Designing a minibinder against a thiosulfate sulfurtransferase

The target is thiosulfate sulfurtransferase from Candidatus Thermofonsia Clade 3 bacterium, possibly a single domain of it.

Target sequence: MRTGDQVMAALGAPVKLVDVRSPQEFSGEQSRAKRFGHIPGAVNVPRASLVAPDGTLLPPEALREKFAQVGIDGRAPEIVTYCNAGVSASFGLLALRVAGFANSAVYDGSWKDWGNDDRRPIA

Starting binder sequence: SRPVRYIVRIIDKAPEKTLPKFGKVLQKFLEKLDKLAKEQGGDDEDYDSDEVEDAFEEFQDDAEDVLN

A model of the two together, with the target as the first chain:
């Protein structure tokens, strides 16, 4: 797991941040924290896009295609998932591991930690 | 958080072949949390702690069945 200080230190480094919140939360139309937006450099892979209509996780190849659409492929550095409070980001972690991305972790504090701390940048 | 630490530990340690079944159990838990958040009209961490704790306990039981 990663802390907010670890994510802050990783901005501009070869670490891929994956925001599993809704597109509306990612764009800044909605927020569960004081501030609106997302962590700078993050890509959006909503949790809902990782499941079939029956709610089961997509198969590994389909997951790899979803991640490839946002630039996450076999050369990806460390990948860190986040959401609002960490629990949905752990589903993102599961999807990454099933897709074969072993160098992956969760930012447990997620948007509630980041979006409520005025010292941290927002995109 | 305690639910995130529990989930990450399973993903790190469980046999890879069990992860799809665990995913189904985890999605069920997340859907329960989403429903509780919608009914409360707020942040999922601001829910009635008894209902969230009950959901987490049920999730842990379901996860143990899948992993064993």
């Amino acid at each position: 797991m990663r802390t907010g200080d670890q994510v802050m230190a990783a901005l501009g480094a070869p670490v891929k941040l994956v925001d599993v919140r809704s597109p509306q939360e990612f764009s800044g139309e909605q927020s569960r924290a004081k501030r609106f937006g997302h962590i700078p450099g993050a890509v959006n892979v909503p949790r809902a896009s990782l499941v079939a209509p029956d709610g089961t996780l997509l198969p590994p190849e389909a997951l790899r295609e979803k991640f490839a659409q946002v630039g996450i492929d076999g050369r990806a550095p460390e990948i860190v998932t986040y959401c609002n409070a960490g629990v949905s980001a752990s589903f993102g972690l599961l999807a990454l591991r099933v897709a074969g991305f072993a160098n992956s972790a969760v930012y447990d504090g997620s948007w509630k930690d980041w979006g409520n701390d005025d010292r941290r940048p927002i995109a | 958080s305690r639910p995130v630490r529990y989930i990450v530990r399973i993903i790190d340690k469980a046999p890879e072949k069990t992860l799809p079944k665990f995913g189904k159990v985890l999605q069920k838990f997340l859907e329960k949390l989403d429903k509780l958040a919608k009914e409360q009209g707020g942040d999922d961490e601001d829910y009635d702690s008894d209902e969230v704790e009950d959901a987490f306990e049920e999730f842990q039981d379901d996860a143990e069945d899948v992993l064993n």

Every structure and binding outcome here is a prediction from modeled complexes, not a measurement.

1. The first candidate changes the binder's valine 4 to threonine and phenylalanine 29 to aspartate. Val4, in helix 1, packs against target Met1, Gly86, Val87 and Asp108, while Phe29, in helix 2, grazes target Val87. The pair is predicted to diminish binding sharply, so the starting sequence remains the working design. Thr4 keeps only Gly86 and Asp108, and Asp29 has no stable contact. Polar side chains probably make poor neighbors for the target's hydrophobic Val87.

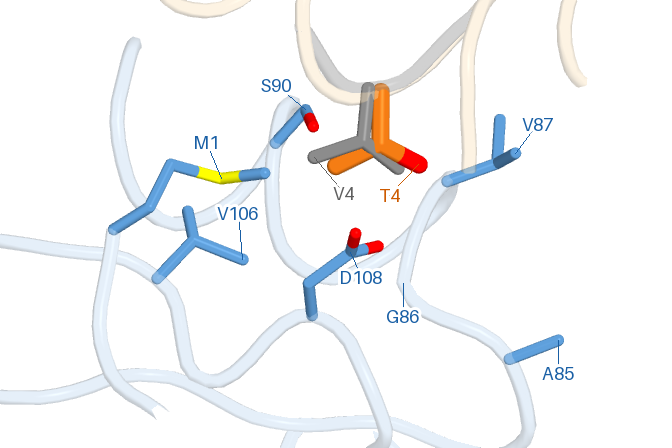
Valine 4 to threonine near target Met1, Gly86, Val87 and Asp108, with the old side chain gray, the new one orange and target residues blue. These views use one predicted model apiece and draw its polar contacts as dashes; the description keeps to bonds found in a majority of the models.

2. Two mutations in helix 2 follow, leucine 19 to phenylalanine and leucine 26 to phenylalanine. Leu19 rests on target Leu94 and Val98, and Leu26 on target Phe91. Predicted affinity rises, and this becomes the working design. Phe19 keeps the same partners, while Phe26 also reaches target Ser90. The larger rings may cover this mostly hydrophobic target helix more fully, though their contributions cannot be separated.

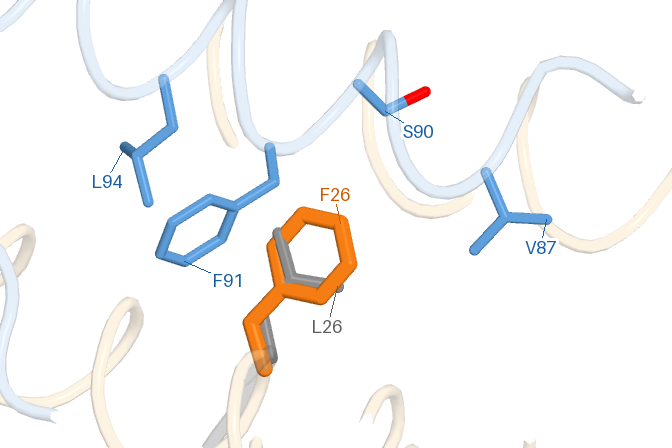
Leucine 26 to phenylalanine beside target Val87, Ser90, Phe91 and Leu94.

3. This candidate takes lysine 35 to arginine in helix 2 and glutamate 53 to glutamine in helix 3. Neither original residue makes lasting contact with the target. The mutations are predicted to be tolerated without gain, and the working design stands. Both replacements also stay clear of the target, which likely explains the indifference.

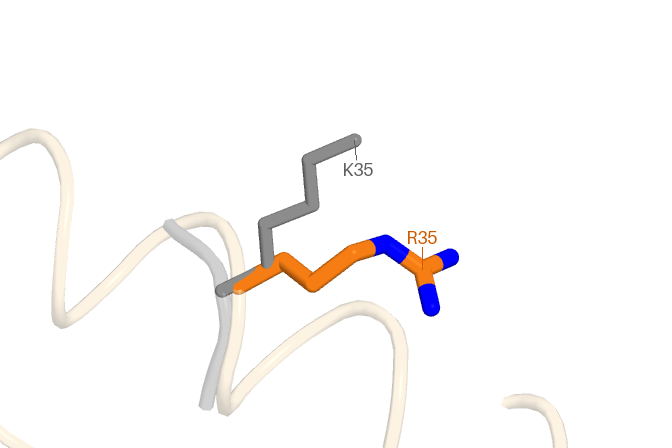
Lysine 35 to arginine, with no target residue near enough to draw.

4. In helix 1, isoleucine 11 goes to aspartate and aspartate 12 to tryptophan. Ile11 sits against target Leu93, Leu94 and Arg97, and Asp12 forms a salt bridge with that arginine. The candidate is predicted to be severely damaging and is discarded. It has no reliable modeled placement, so new contacts are unknown. Plausibly, a charge facing the leucines is costly, as is removing the arginine's partner.

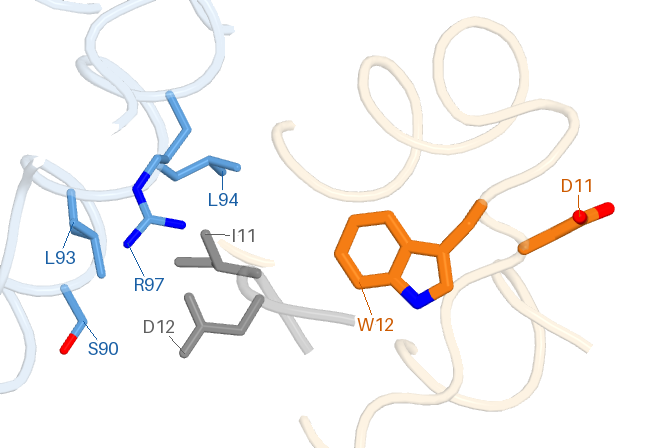
Isoleucine 11 to aspartate and aspartate 12 to tryptophan, overlaid on the earlier design's pose near target Leu93, Leu94 and Arg97.

5. Here the mutations are valine 8 to leucine, phenylalanine 19 to leucine, leucine 33 to proline and glutamate 45 to aspartate. Val8 touches target Leu93, and Phe19 target Leu94 and Val98. Leu33 brushes target Val87, as the loop residue Glu45 does target Arg32, Ala85 and Lys112. The set is expected to hurt badly and is dropped. Leu8 switches to target Met1, Leu19 loses Val98, Pro33 makes no firm contact and Asp45 only skims Ala85. Proline is a natural suspect, since it lacks the backbone NH that helix 2 needs for hydrogen bonding.

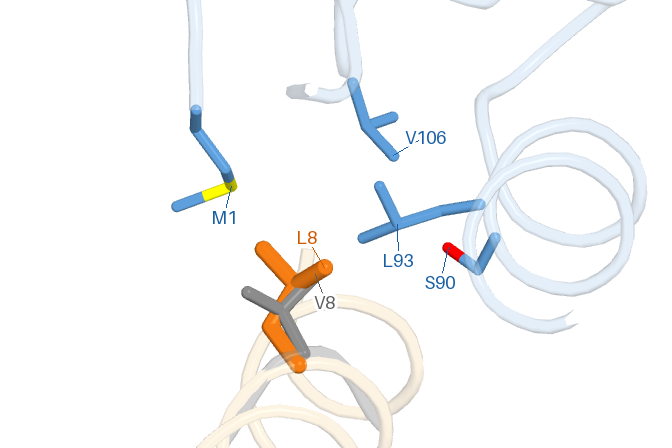
Valine 8 to leucine near target Met1, Ser90, Leu93 and Val106.

6. Two acidic side chains lengthen, aspartate 34 to glutamate and aspartate 44 to glutamate. Asp34, in helix 2, pairs with target Arg47, and Asp44, in the loop, just reaches target Arg32. Predicted affinity holds level, and the working design is unchanged. Glu34 preserves its salt bridge and Glu44 forms one with Arg32, while binder Val8 loses target Leu93. The added ion pair may be worth little because water competes for such charges.

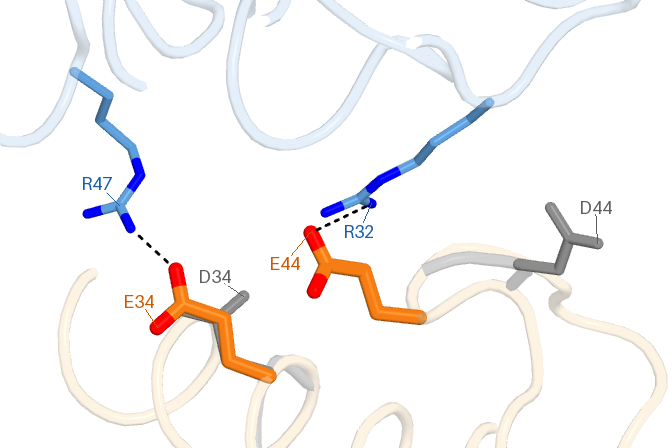
Aspartate 34 to glutamate and aspartate 44 to glutamate by target Arg47 and Arg32, with the old binder overlaid on the new pose.

7. This candidate combines serine 1 to histidine, valine 4 to leucine, isoleucine 11 to methionine and leucine 30 to glutamine. Ser1 hydrogen-bonds to target Asp108, Val4 and Ile11 hold the packing described above, and Leu30 lies on target Arg47, Val87 and Phe91. The combination is predicted to weaken binding greatly and is set aside. With no dependable placement, the cause is uncertain. Reshaping two hydrophobic contacts while making another polar may disturb both helices at once.

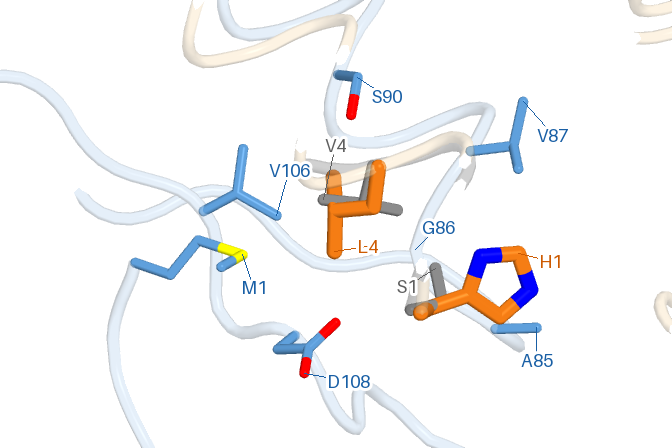
Valine 4 to leucine and serine 1 to histidine near target Met1, Gly86, Val87 and Asp108.

8. Next come proline 20 to isoleucine, glutamine 27 to tryptophan, glycine 42 to isoleucine and glutamate 45 to aspartate. Gln27, in helix 2, hydrogen-bonds to target Arg47 and touches target Gly55. Glu45 has only its light contacts, and Pro20 and Gly42 have no steady ones. The candidate is predicted to boost binding and becomes the working design. Trp27 spreads across target Arg47, Val51, Gly55 and Phe91, Asp45 pairs with target Lys112, Ile20 grazes target Thr56, Leu57 and Val98, and Ile42 stays clear. Binder Lys24 also gains a hydrogen bond to the backbone of target Asp54. The broad indole ring is a plausible contributor, but no mutation is isolated.

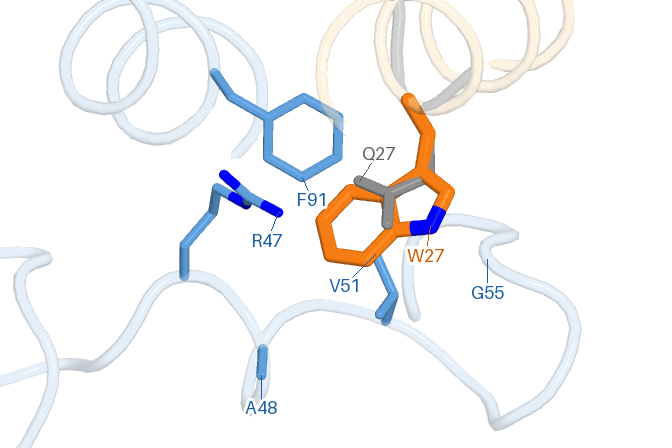
Glutamine 27 to tryptophan among target Arg47, Val51, Gly55 and Phe91.

9. The mutations are glutamate 31 to leucine in helix 2 and glutamate 58 to glutamine in helix 3, both at positions without stable target contacts. They are expected neither to help nor to hurt, and are not kept. The new residues find no partners either, suggesting that these charges contribute little to the interface.

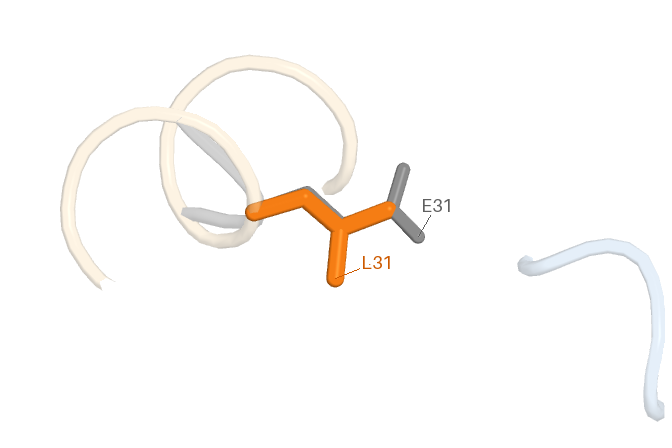
Glutamate 31 to leucine, with no target residue in drawing range.

10. This candidate carries arginine 5 to isoleucine, glycine 23 to isoleucine, tryptophan 27 to glutamine and aspartate 44 to tryptophan. Arg5 touches target Met1, Gly23 in helix 2 lightly meets target Leu57, Phe91 and Leu94, Trp27 covers its broad patch, and Asp44 now pairs with target Arg32. Predicted affinity falls steeply, so the working design stays. Ile5 keeps Met1, Ile23 presses on the glycine's neighbors and Trp44 moves to target Val87. Gln27 bonds to target Gly55 and retains Phe91 but gives up Arg47 and Val51. Losing the indole and crowding position 23 are both possible causes.

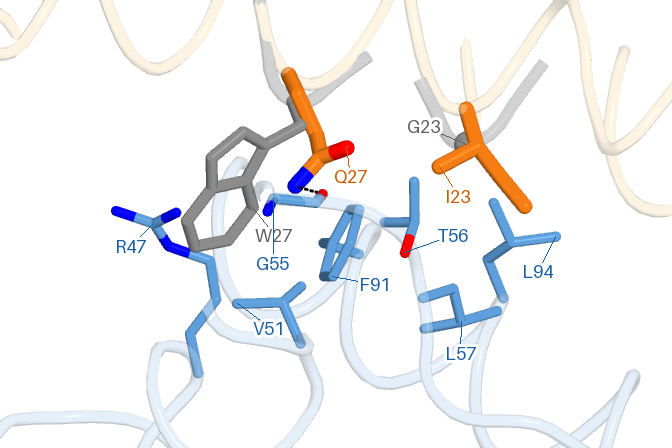
Tryptophan 27 to glutamine and glycine 23 to isoleucine near target Arg47, Val51, Leu57, Phe91 and Leu94.

11. Serine 1 to threonine and isoleucine 11 to asparagine join lysine 24 to glutamate and aspartate 45 to methionine. The original residues engage, respectively, target Asp108; Leu93, Leu94 and Arg97; Asp54 and Thr56; and Ala85 and Lys112. The result is predicted to be highly damaging and is rejected. The binder shifts, Asn11 holds only Arg97, and the other replacements disengage. Binder Val4 also loses target Gly86, Val87 and Asp108. Without isoleucine on the target's leucines, helix 1 may be poorly anchored.

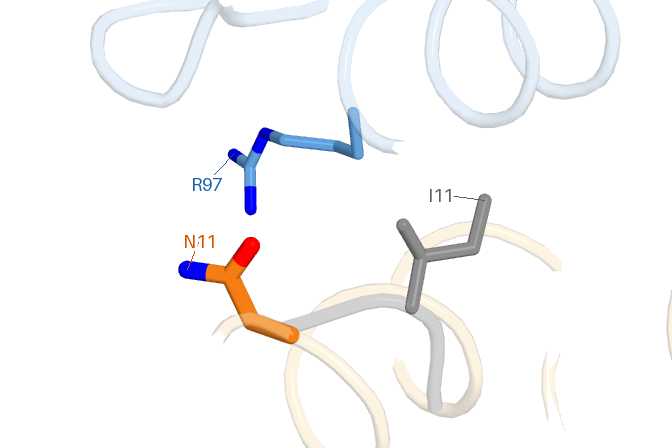
Isoleucine 11 to asparagine beside target Arg97, with the old binder overlaid on the new pose.

12. Near the N-terminus, serine 1 goes to glutamine and arginine 5 to phenylalanine. Ser1 hydrogen-bonds to target Asp108, and Arg5 leans on target Met1. Predicted binding barely moves, and neither mutation is adopted. Gln1 merely brushes target Ala85 and Asp108, while Phe5 keeps Met1. The terminal hydrogen bonds therefore look dispensable, perhaps because chain ends tend to be mobile.

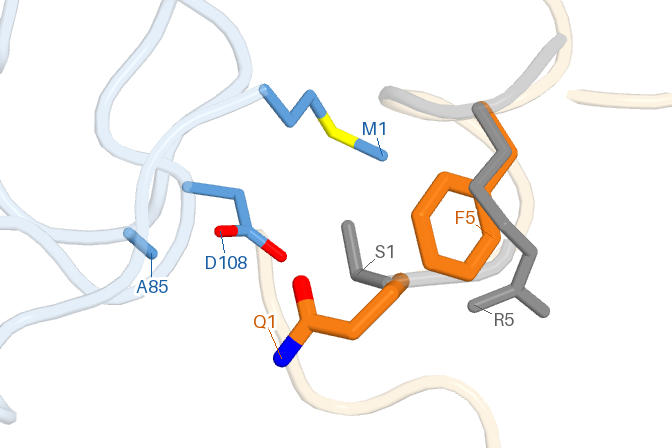
Serine 1 to glutamine and arginine 5 to phenylalanine near target Met1, Ala85 and Asp108.

13. In the loop, the candidate changes aspartate 43 to asparagine and aspartate 45 to methionine. Both aspartates pair with target Lys112, and Asp45 also touches target Ala85. The mutations are predicted to be tolerated, with no advantage, and the working design remains. Asn43 grazes target Ser31 and Arg32, Met45 disengages, and binder Ile42 settles against Arg32. Either the salt bridges matter little or the new packing compensates.

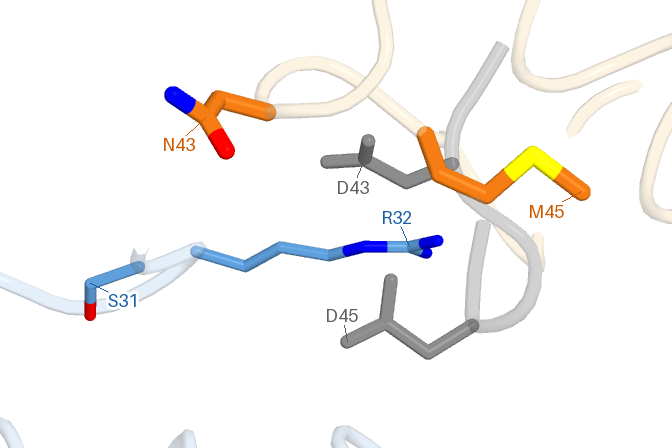
Aspartate 43 to asparagine and aspartate 45 to methionine near target Ser31 and Arg32, with the old binder overlaid on the new pose.

14. This set comprises aspartate 12 to glutamine, glycine 23 to threonine, leucine 30 to aspartate and tyrosine 47 to leucine. Asp12 pairs with target Arg97, and Leu30 packs on target Arg47, Val87 and Phe91. Gly23 lies near target Leu57, Phe91 and Leu94, and binder Tyr47 skims target Val87. It is predicted to diminish binding substantially and is not retained. Gln12 and Leu47 lose contact, and Thr23 meets Leu57 and Leu94. Asp30 gains a salt bridge with Arg47 and hydrogen bonds to target Ser88, but leaves Val87 and Phe91. The polar bonds may not repay the cost of stripping water from a carboxylate and losing hydrophobic packing.

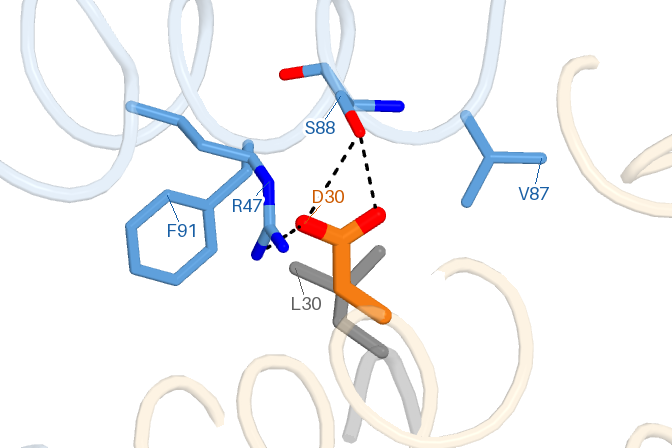
Leucine 30 to aspartate among target Arg47, Val87, Ser88 and Phe91.

15. The candidate makes the mutations serine 1 to tyrosine, valine 4 to lysine, isoleucine 20 to aspartate and tryptophan 27 to aspartate. Ser1 and Val4 sit by target Asp108, Ile20 grazes target Thr56, Leu57 and Val98, and Trp27 spans target Arg47, Val51, Gly55 and Phe91. Predicted affinity falls a long way, leaving the working design in place. Tyr1 and Asp20 have no stable partners. Lys4 pairs with Asp108 and Asp27 with Arg47, but they lose target Met1 and Val51, respectively. Again, ion pairs appear to be poor substitutes for nonpolar packing.

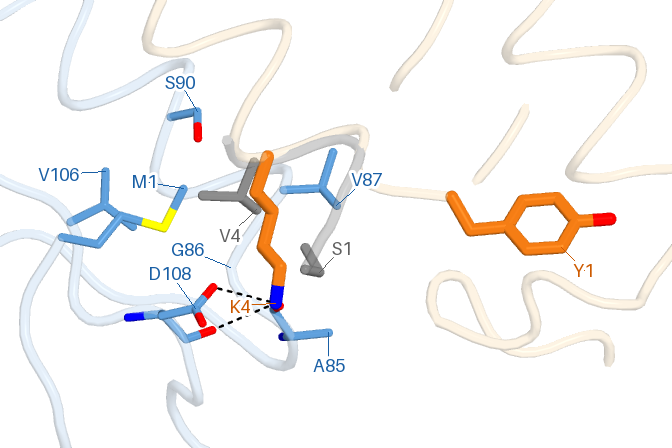
Valine 4 to lysine and serine 1 to tyrosine near target Met1, Ala85, Val87 and Asp108.

16. Here arginine 5 to tryptophan accompanies lysine 24 to alanine. Arg5 contacts target Met1, while Lys24 bonds to the backbone of target Asp54 and touches Thr56. Binding is predicted to stay much the same, and the mutations are not carried forward. Trp5 keeps Met1, and Ala24 makes no lasting contact. The lysine's interactions seem optional, and position 5 appears to accept varied large side chains.

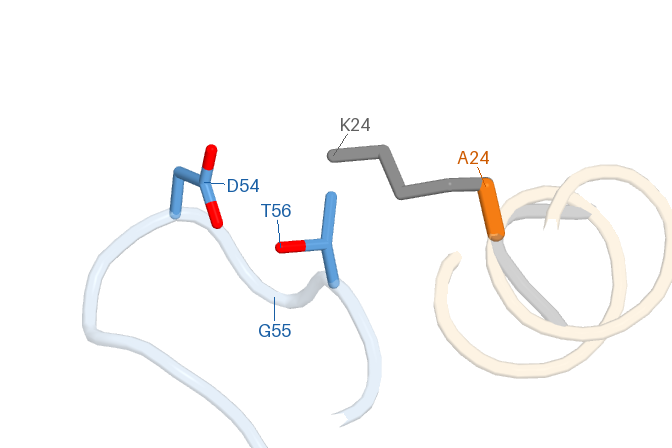
Lysine 24 to alanine beside target Asp54, Gly55 and Thr56.

17. The mutations are aspartate 44 to threonine and glutamate 53 to glutamine. Asp44 forms a salt bridge with target Arg32, and Glu53 has no steady partner. The pair is predicted to be advantageous and enters the working design. Neither new residue engages the target, but binder Asp45 trades target Lys112 for Arg32, and binder Tyr47 packs on target Ala85 and bonds to its backbone. Because Gln53 brought no gain in candidate 3, a loop rearrangement prompted by Thr44 is the likelier explanation, though an unproven one.

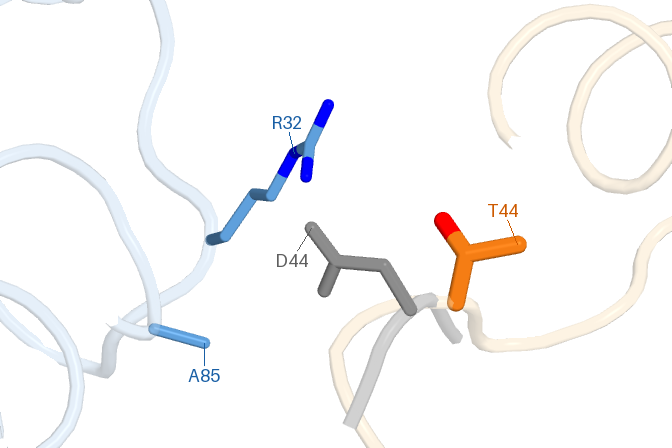
Aspartate 44 to threonine near target Arg32 and Ala85.

18. In helix 2, phenylalanine 26 goes to tyrosine and leucine 30 to phenylalanine. Phe26 lies on target Val87, Ser90 and Phe91, and Leu30 on target Arg47 and Phe91. The candidate is expected to hurt considerably and is dropped. Tyr26 hydrogen-bonds to Ser90 and the backbone of Phe91, and Phe30 adds target Val87 and Ser88. However, binder Trp27 loses Arg47 and Phe91. The extra bulk may displace the tryptophan, and burying a hydroxyl may carry its own cost.

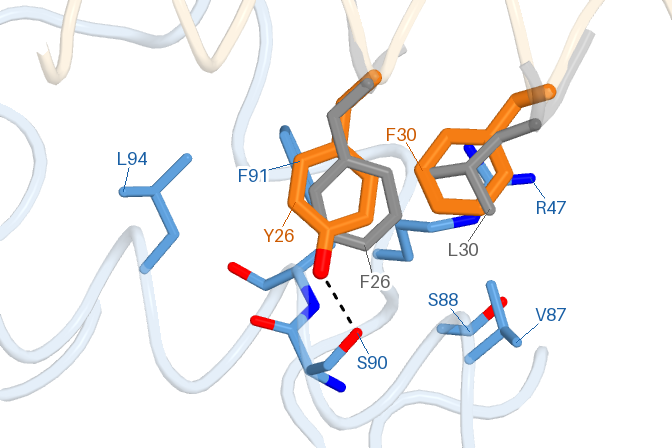
Phenylalanine 26 to tyrosine and leucine 30 to phenylalanine near target Arg47, Val87, Ser90 and Phe91.

19. This candidate changes phenylalanine 19 to glutamine and glycine 23 to phenylalanine. Phe19 covers target Leu94 and Val98, and Gly23 lightly meets target Leu57, Phe91 and Leu94. The pair is predicted to weaken binding markedly and is rejected. Gln19 loses Val98. Phe23 packs on the glycine's neighbors plus target Val51, Gly55 and Thr56, while binder Phe22 loses Leu94. As with isoleucine and threonine, a side chain at position 23 may wedge the helix away, although the polar Gln19 could also be responsible.

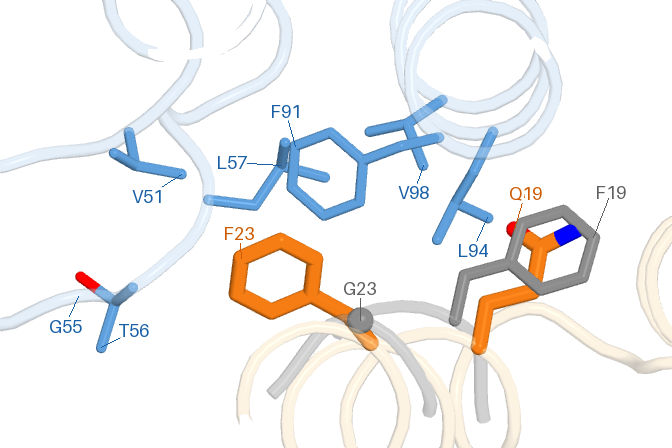
Glycine 23 to phenylalanine and phenylalanine 19 to glutamine near target Val51, Leu57, Phe91, Leu94 and Val98.

The best design overall is candidate 17, which includes the mutations from candidates 2 and 8. It is predicted to bind far more strongly than the starting sequence, with a confidently modeled interface.

Final binder sequence: SRPVRYIVRIIDKAPEKTFIKFGKVFWKFLEKLDKLAKEQGIDTDDYDSDEVQDAFEEFQDDAEDVLN

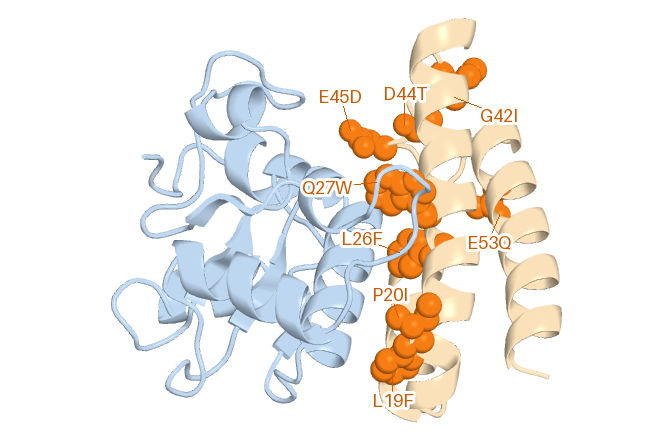
The final complex, with the target pale blue, the binder pale orange and side chains that differ from the start as orange spheres.

The predictions favor a binder that covers the target's Val87, Phe91, Leu93, Leu94 and Val98 with well-fitted nonpolar side chains. Since mutations came in groups, each positional preference is an inference. In binder helix 1, the favored residues are a compact valine at 4 and isoleucine at 11, with Asp12 facing target Arg97. In helix 2, they are phenylalanines at 19 and 26, leucine at 30 and a tryptophan at 27 that reaches from target Phe91 to Arg47 and Val51. Position 23 appears to need the small size of glycine.

Around this core, the favored design places Asp34 by target Arg47, Asp45 by target Arg32 and Tyr47 on target Ala85, with threonine at 44. Binder positions 1, 5, 24, 43 and 45 accept some substitutions with little predicted effect. The predictions argue against polar or charged residues at 4, 11, 19, 27 and 30, even when they form new bonds, and against proline in the middle of helix 2 or added bulk at 23 and 30.